Design review of an antibody Fv against a pyruvate dehydrogenase acetyltransferase

The starting design is an antibody Fv modelled against a sequence from the dihydrolipoyllysine-residue acetyltransferase component of a bacterial pyruvate dehydrogenase complex. All structures here are predictions, and every binding outcome is inferred from them rather than measured.

Target: MSNIVEVRMPKYPECWETCGNCGSGEVVIQTLLVRPGDEIGRDDTILVLETGKVALDIPSPQAGRVVGVFVDEGDLVAEGQLLLTIELA

Starting design: VH: QVQLVQSGAEVKKPGASVKVSCKASGYTFTDYYIHWVRQAPGQGLEWMGYINPKDGKTKYAQNFQDRVTMTRDTSISTAYMELSRLRSDDTAVYYCARFLGPNDDDDKDYWGQGTTVTVSS VL: DIVMSQSPSSLSASVGDRVTITCKSSQSLSPNPFLIFAMAWYQQKPGKSPKLLIYWGKNRASGVPDRFSGSGSGTDFTLTISSLQPEDFATYYCQQEFEGTTFGQGTKLEIK

Structure prediction before any mutation:
Amino acid sequence: MSNIVEVRMPKYPECWETCGNCGSGEVVIQTLLVRPGDEIGRDDTILVLETGKVALDIPSPQAGRVVGVFVDEGDLVAEGQLLLTIELA
Amino acid sequence: QVQLVQSGAEVKKPGASVKVSCKASGYTFTDYYIHWVRQAPGQGLEWMGYINPKDGKTKYAQNFQDRVTMTRDTSISTAYMELSRLRSDDTAVYYCARFLGPNDDDDKDYWGQGTTVTVSS
Amino acid sequence: DIVMSQSPSSLSASVGDRVTITCKSSQSLSPNPFLIFAMAWYQQKPGKSPKLLIYWGKNRASGVPDRFSGSGSGTDFTLTISSLQPEDFATYYCQQEFEGTTFGQGTKLEIK
């Protein structure tokens, strides 16, 4: 039986809502760096977000083989949203 | 040209309440949260809470949860902070502020000038 | 609430010195990768409102000289002033906005 785990978007800072213009911010995938079958290490960048002011690298929390990818470049993403499934080594 | 202008200094006795106003200008009032921060003499900055002027929702720091009320009047672009059951250690300068956010065009926050509240018997 | 432990509480230095002030967040052992994007640094002079220096860990606010820089990793965050000027003697506060808002207790920077 496989050790498949979900990789989800981390919790966002509260200030992404409560600071500045709270009605205009969007978190969008700028670059998707993984595809099914890729081997990734812990902390490898899996995607890059665009948040209006900066681009943010999102690291993998675990090492493994990418099984599924559930997002694409240009998607709006929310905290807790499923990004990938990976098979642990 | 963003400006936050606060009401004037207040002297209060223990047990009373104080209500500080913060009038905003130079921007769309309902688009930005207003935060309240106080500073006792010789002490650091202490966050009290925020209000979303669009819908009136608030979050208060735990130490103030049972004594603070934050409101706003969107028709005059003004936020209010009321602190009840005052005691001498509530003596402080009280600030309103609009913090810099991720989608702002400028790279600047805005603070009111501060309102001195003195609580003495 | 997240606690910000700022150090040192006071510091004496000379014009031209390099100064480092640190904050440590009480956030969990597996820190959120976005915590640095909720970190800011403020300067305050007596009788004045605080002035934003650094937002989102490393970005200088409008009009802030490039001798001020911010950095951080994990739960540790740093403000560096690369060459002190006379106008830099003030009190400095770190701030987190990941969950609510918490300021560090402040660092008073004095002329030696």

Numbering is sequential along each chain. Binder residues are marked VH or VL, and unmarked residues are the target's.

The Fv sits over the target stretch from P10 to C22. VL CDR3 forms backbone hydrogen bonds with E14 and C15, while the VH loops cover E17 through C22. VL CDR1 lies on a nonpolar surface that includes P10, P13, W16 and I58. Salt bridges join VH K59 to E14 and VH D107 to K53. Each trial modifies the best design so far, called the template, and is compared with it.

Trial 1 makes the substitution VH D106S, at a CDR3 aspartate that only grazes K53. It is predicted to be neutral and is not kept. The serine has no lasting contact, and VH H35 loses its hydrogen bond to the T18 backbone. The aspartate probably contributes little.

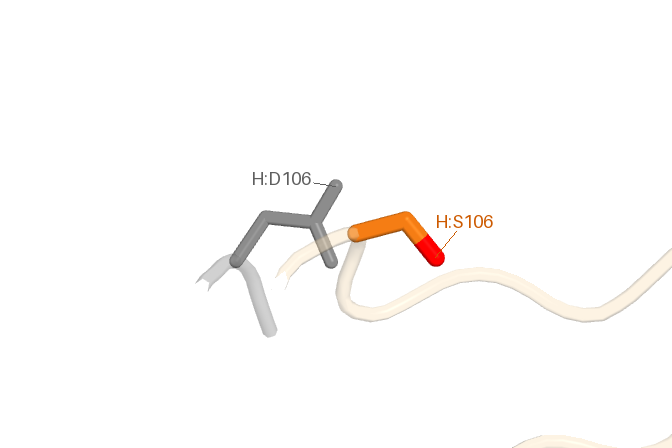
VH D106S, with the old side chain gray and the new one orange; target residues, blue in close-ups, are too distant to appear. The close-ups each come from a single predicted structure, whose polar contacts are dashed; the discussion ignores those that don't recur across predictions.

Trial 2 combines VH L100P/N103D with VL P33F/E97S. In the template, VH L100 brushes C19, G20 and K53, VH N103 touches S24, VL P33 rests on P10 and P59, and VL E97 bonds to the C15 backbone. The variant is predicted to bind worse. VH D103 bonds to the G25 backbone, VL F33 meets I58 and P59, and VL S97 adds a backbone bond to E14. However, VL N32 and VL F98 lose contacts with K11, which may outweigh those gains.

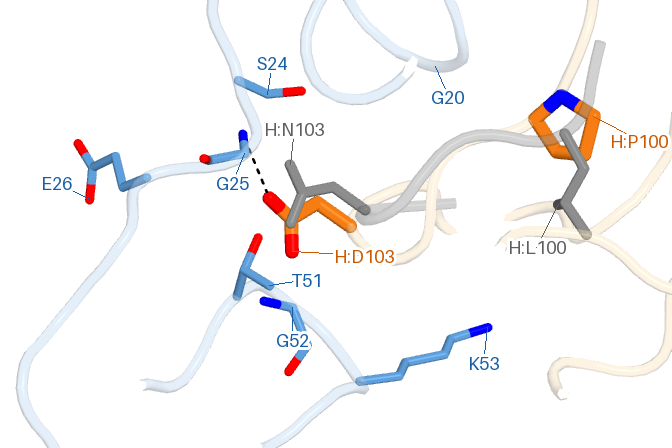
VH L100P/N103D near target G20, S24, G25 and K53.

Trial 3 joins VH L100P/G101S/N103D to VL P33W. The newly varied position, VH G101, lies lightly against C19, G20 and K53. This set comes out behind in the prediction. VL W33 spreads over P10, I58, P59 and P61, but hydrogen bonds from VH Y33 to E17 and from VH H35 to T18 disappear. Stiffening CDR3 may unsettle the neighboring VH contacts, though no substitution is isolated.

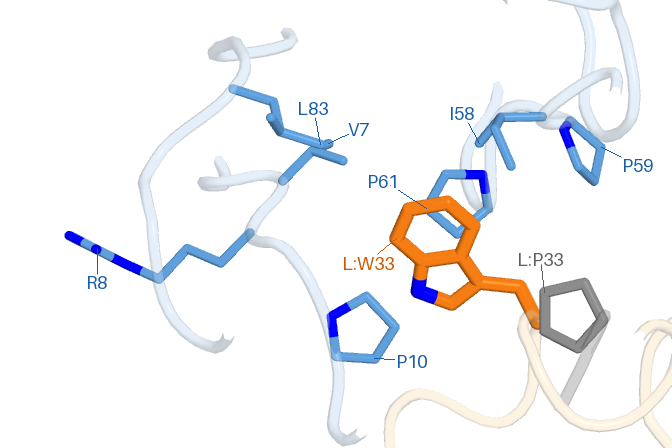
VL P33W among target P10, I58, P59 and P61.

Trial 4 tests VL F34L, whose original CDR1 ring contacts M9, P10, Y12, P13, W16, L49, L56 and I58. The change is predicted to be beneficial and enters the template. Leucine touches only P10, Y12 and P13, so the contacts do not explain the gain. A smaller hydrophobic side chain may simply fit with less strain.

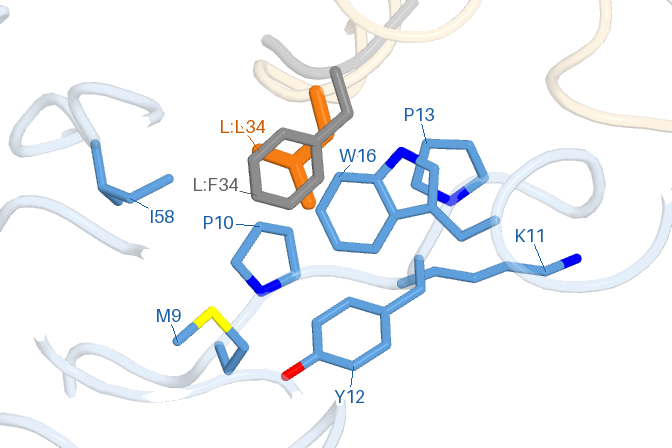
VL F34L beside target P10, Y12, P13 and W16.

Trial 5 pairs VH G101S/N103D with VL P33I/M39L. Both VH positions now make only glancing contact, VL P33 still covers P10 and P59, and VL M39 has no steady partner. Predicted binding is much weaker. VH S101 and VH D103 reach C19 and C22 respectively, and VL I33 keeps only P59. Lost hydrogen bonds from VH F99 to G20 and from VH Y33 to E17 suggest a looser hold on the target loop.

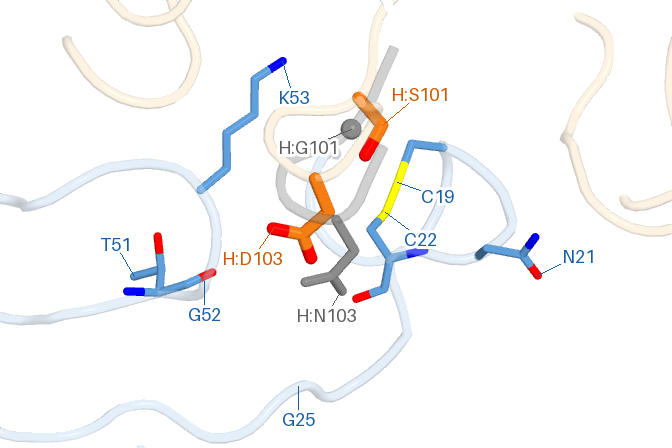
VH G101S/N103D with target C19, N21, C22 and K53.

Trial 6 makes VL P33F alone, replacing the proline on P10 and P59. It falls far behind in the prediction. The ring touches only P10, and VL N32 loses its bond to the K11 backbone. In this orientation, the larger residue seems to disturb CDR1 without finding more surface.

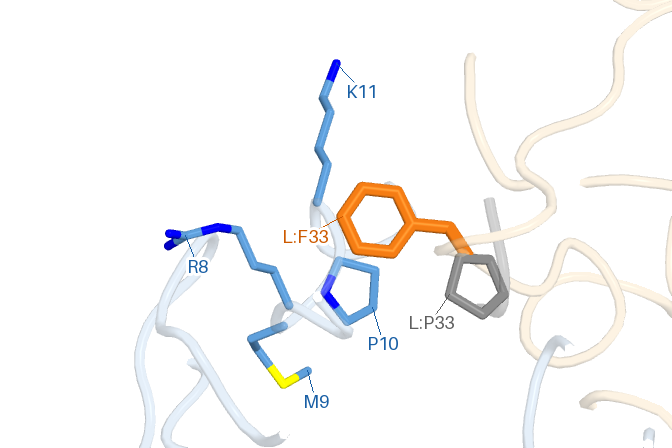
VL P33F near target R8, M9, P10 and K11, with the old binder overlaid on the new pose.

Trial 7 introduces VH Y33K/H35F/L100Y and VL P33V. VH Y33 hydrogen-bonds to E17 and leans on T18 and C22, while VH H35 bonds to the T18 backbone. The variant is predicted to bind far worse. It cannot be placed reliably on the target, so its contacts are unknown. Phenylalanine cannot supply the histidine's hydrogen bond, which is one possible cause.

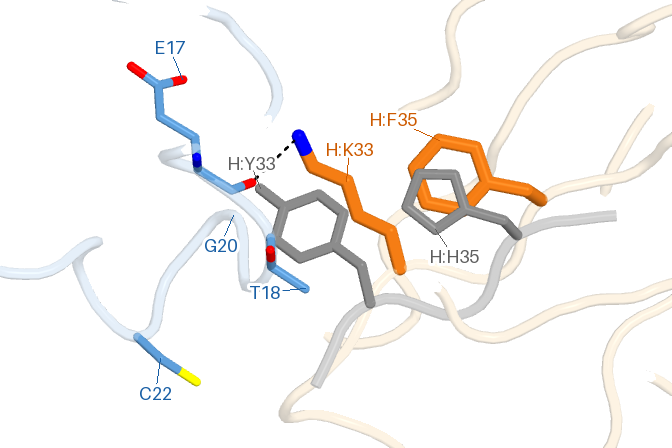
VH Y33K/H35F with target E17, T18, G20 and C22.

Trial 8 makes VL L35A/E97F/F98Y/G100P. VL L35 has no stable contact, whereas the CDR3 residues hold E14 and C15 through their backbones. The prediction puts this design far behind. VL F97 and VL Y98 preserve their bonds, but VL P100 merely rests against E14. Proline has no amide hydrogen to donate, which plausibly accounts for part of the loss.

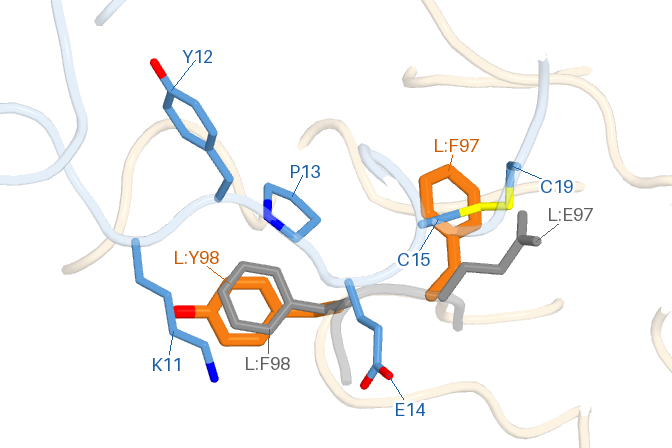
VL E97F/F98Y along target K11 through C15.

Trial 9 combines VH Y33R/G101S with VL P33F/E97S, replacing the tyrosine on E17, the glycine near C19, the proline on P10 and the glutamate on C15. The design is predicted to bind more tightly and becomes the template. The Fv shifts, giving up the contacts of VH D31 and VH Y32 with G20 through C22. VH R33 forms a salt bridge with E17 and bonds to the E14 backbone, and VL F33 settles among V7, P10, I58 and P61. The shift may explain why a phenylalanine disfavored on its own now fits, but the credit belongs to the whole set.

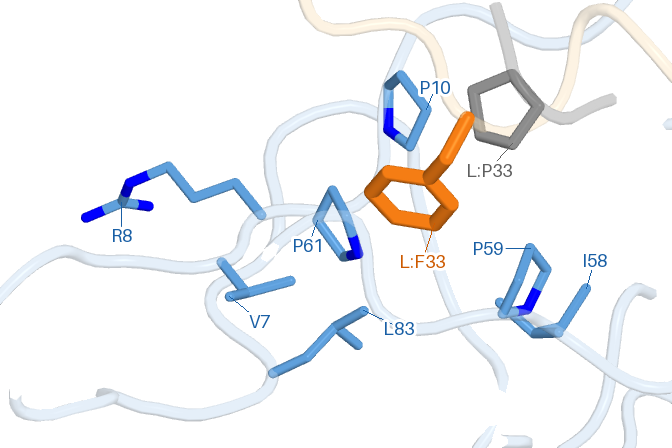
VL P33F with target V7, P10, I58 and P61.

Trial 10 tests VH D107W at the aspartate paired with K53. It is predicted to be strongly deleterious. Tryptophan finds no steady partner, and VH L100 and VH D104 also lose interactions with K53. The negative charge probably holds this lysine against CDR3.

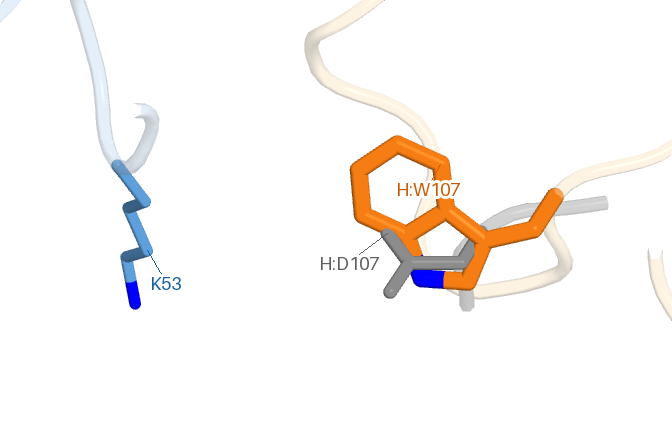
VH D107W and target K53.

Trial 11 makes VH T30D/P102S/D107N and VL F33R. VH T30 skims C19, VH P102 lies on W16, E17 and T18, VH D107 pairs with K53, and VL F33 occupies the patch around I58. Predicted binding is far worse, and no dependable arrangement emerges. Removing the salt bridge and putting a charge on a nonpolar patch are both plausible causes.

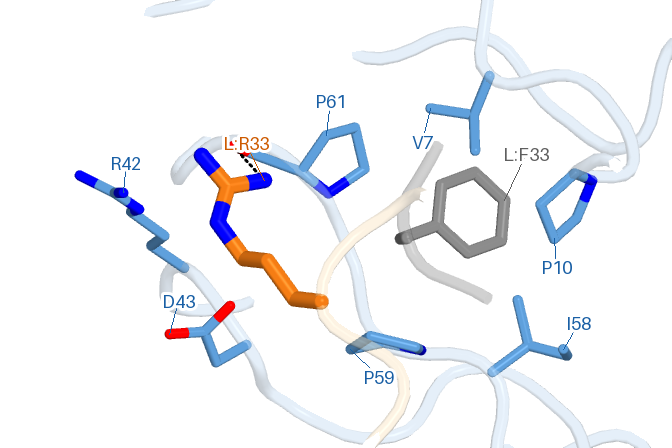
VL F33R with target V7, P10, D43, I58 and P61.

Trial 12 tries VL A38M, where alanine sits against P13. It comes out far behind in the prediction. The complex is too uncertain to read contacts from, but methionine may well be too long for this space.

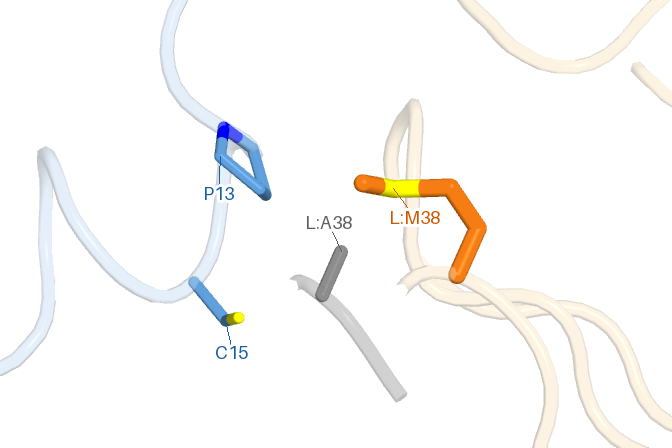
VL A38M beside target P13 and C15.

Trial 13 joins VH N103D to VL F33I/F37Y/S97R. VH N103 now grazes T18, VL F33 covers its nonpolar patch, VL F37 contacts W16, L56, I58 and P59, and VL S97 holds C15. The result is predicted to bind more weakly. VL R97 keeps the backbone bond, and VL Y37 gains one to the D57 backbone, but neither VL I33 nor VL Y37 reaches I58. Reduced hydrophobic coverage is a likely cost.

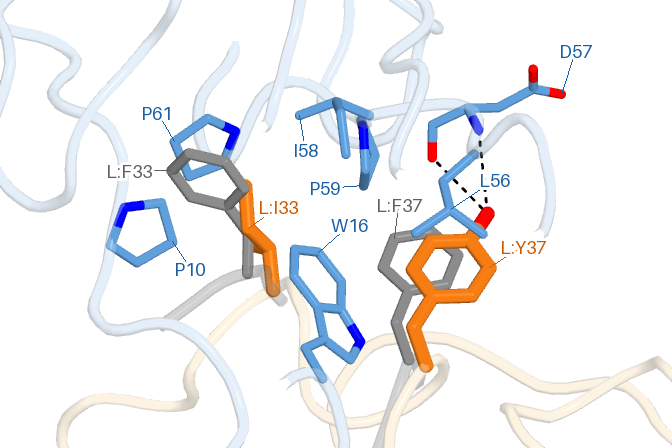
VL F33I/F37Y among target P10, W16, D57, I58 and P59.

Trial 14 combines VH N103D, near T18, with VL P31D/L35A/I36P, at CDR1 positions lacking steady contact. It comes out ahead in the prediction and is carried forward. VH D103 rests on T18, VH Y50 gains contact with E14, and VL L34 reaches M9. The new VL residues still do not engage the target, so they may act by shaping the loop. VH N103D also appears in several disfavored sets, and its own effect is unresolved.

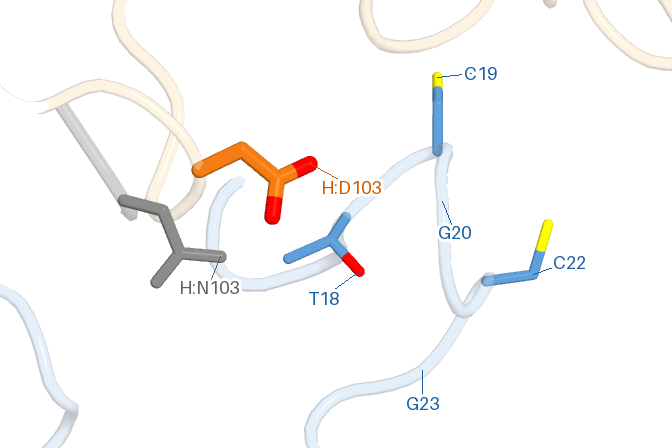
VH N103D near target T18, C19 and G20.

Trial 15 makes VH P102A and VL F37W/A38L/S97N. The old proline spans W16 through T18, the phenylalanine contacts W16, L56, I58 and P59, the alanine meets P13, and the serine bonds to C15. The set is predicted to be strongly deleterious. VH A102 moves to N21 through G23, VL W37 touches only L56 and D57, and VL N97 loses the backbone bond. Added bulk in VL CDR1 may push the target loop out of place.

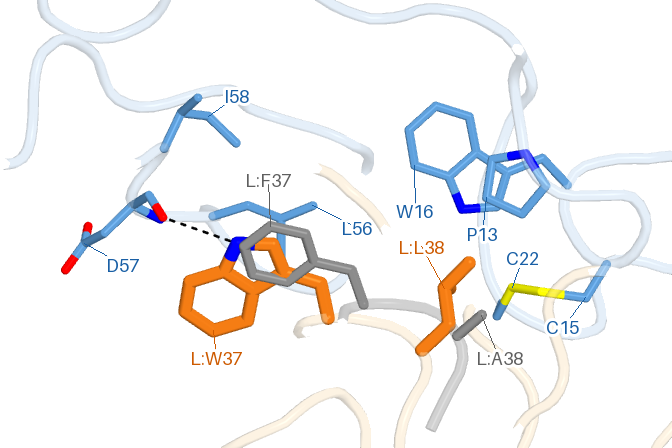
VL F37W/A38L with target P13, W16, L56 and D57.

Trial 16 isolates VL F33I, at the ring lying on V7, P10, I58 and P61. It is predicted to bind worse. Isoleucine retains only P10 and P61, and VL L34 also loses I58. The shorter, branched side chain apparently cannot span the patch.

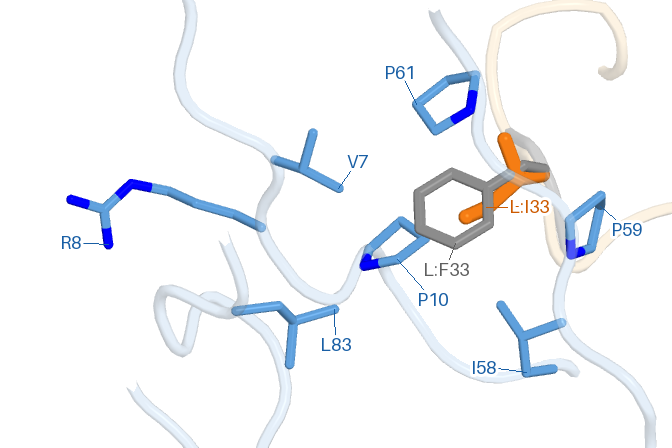
VL F33I with target V7, P10, I58 and P61.

The best design is the template from trial 14, which is predicted to bind far better than the start. It carries VH Y33R/G101S/N103D and VL P31D/P33F/F34L/L35A/I36P/E97S.

Final design: VH: QVQLVQSGAEVKKPGASVKVSCKASGYTFTDYRIHWVRQAPGQGLEWMGYINPKDGKTKYAQNFQDRVTMTRDTSISTAYMELSRLRSDDTAVYYCARFLSPDDDDDKDYWGQGTTVTVSS VL: DIVMSQSPSSLSASVGDRVTITCKSSQSLSDNFLAPFAMAWYQQKPGKSPKLLIYWGKNRASGVPDRFSGSGSGTDFTLTISSLQPEDFATYYCQQSFEGTTFGQGTKLEIK

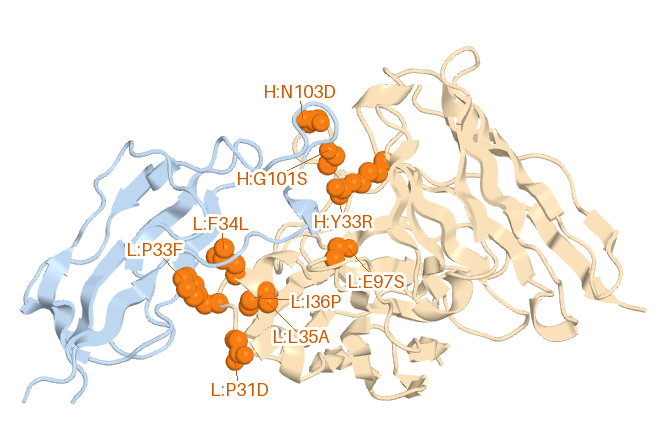
The final complex, with the target pale blue, the binder pale orange and side chains that differ from the start as orange spheres.

The predictions favor a binder that covers the target's nonpolar surface with carefully sized VL CDR1 side chains: leucine at VL 34, phenylalanine at VL 37 and a small alanine at VL 38 against P13. Phenylalanine at VL 33 is favored in the shifted arrangement, where it spans V7, P10, I58 and P61. Around that surface, the favored design matches charges, with VH R33 on E17, VH K59 on E14 and VH D107 on K53, the last supported by a single substitution. It also retains VH P102 and VL W56 against W16, and the VL CDR3 backbone bonds to E14 and C15.

The predictions argue against replacing the acid at VH 107, enlarging VL 38 or trading the seated VL F33 for isoleucine. Proline at VH 100 or VL 100, arginine at VL 33 and larger rings at VL 37 also look unfavorable, although that evidence comes only from combined substitutions.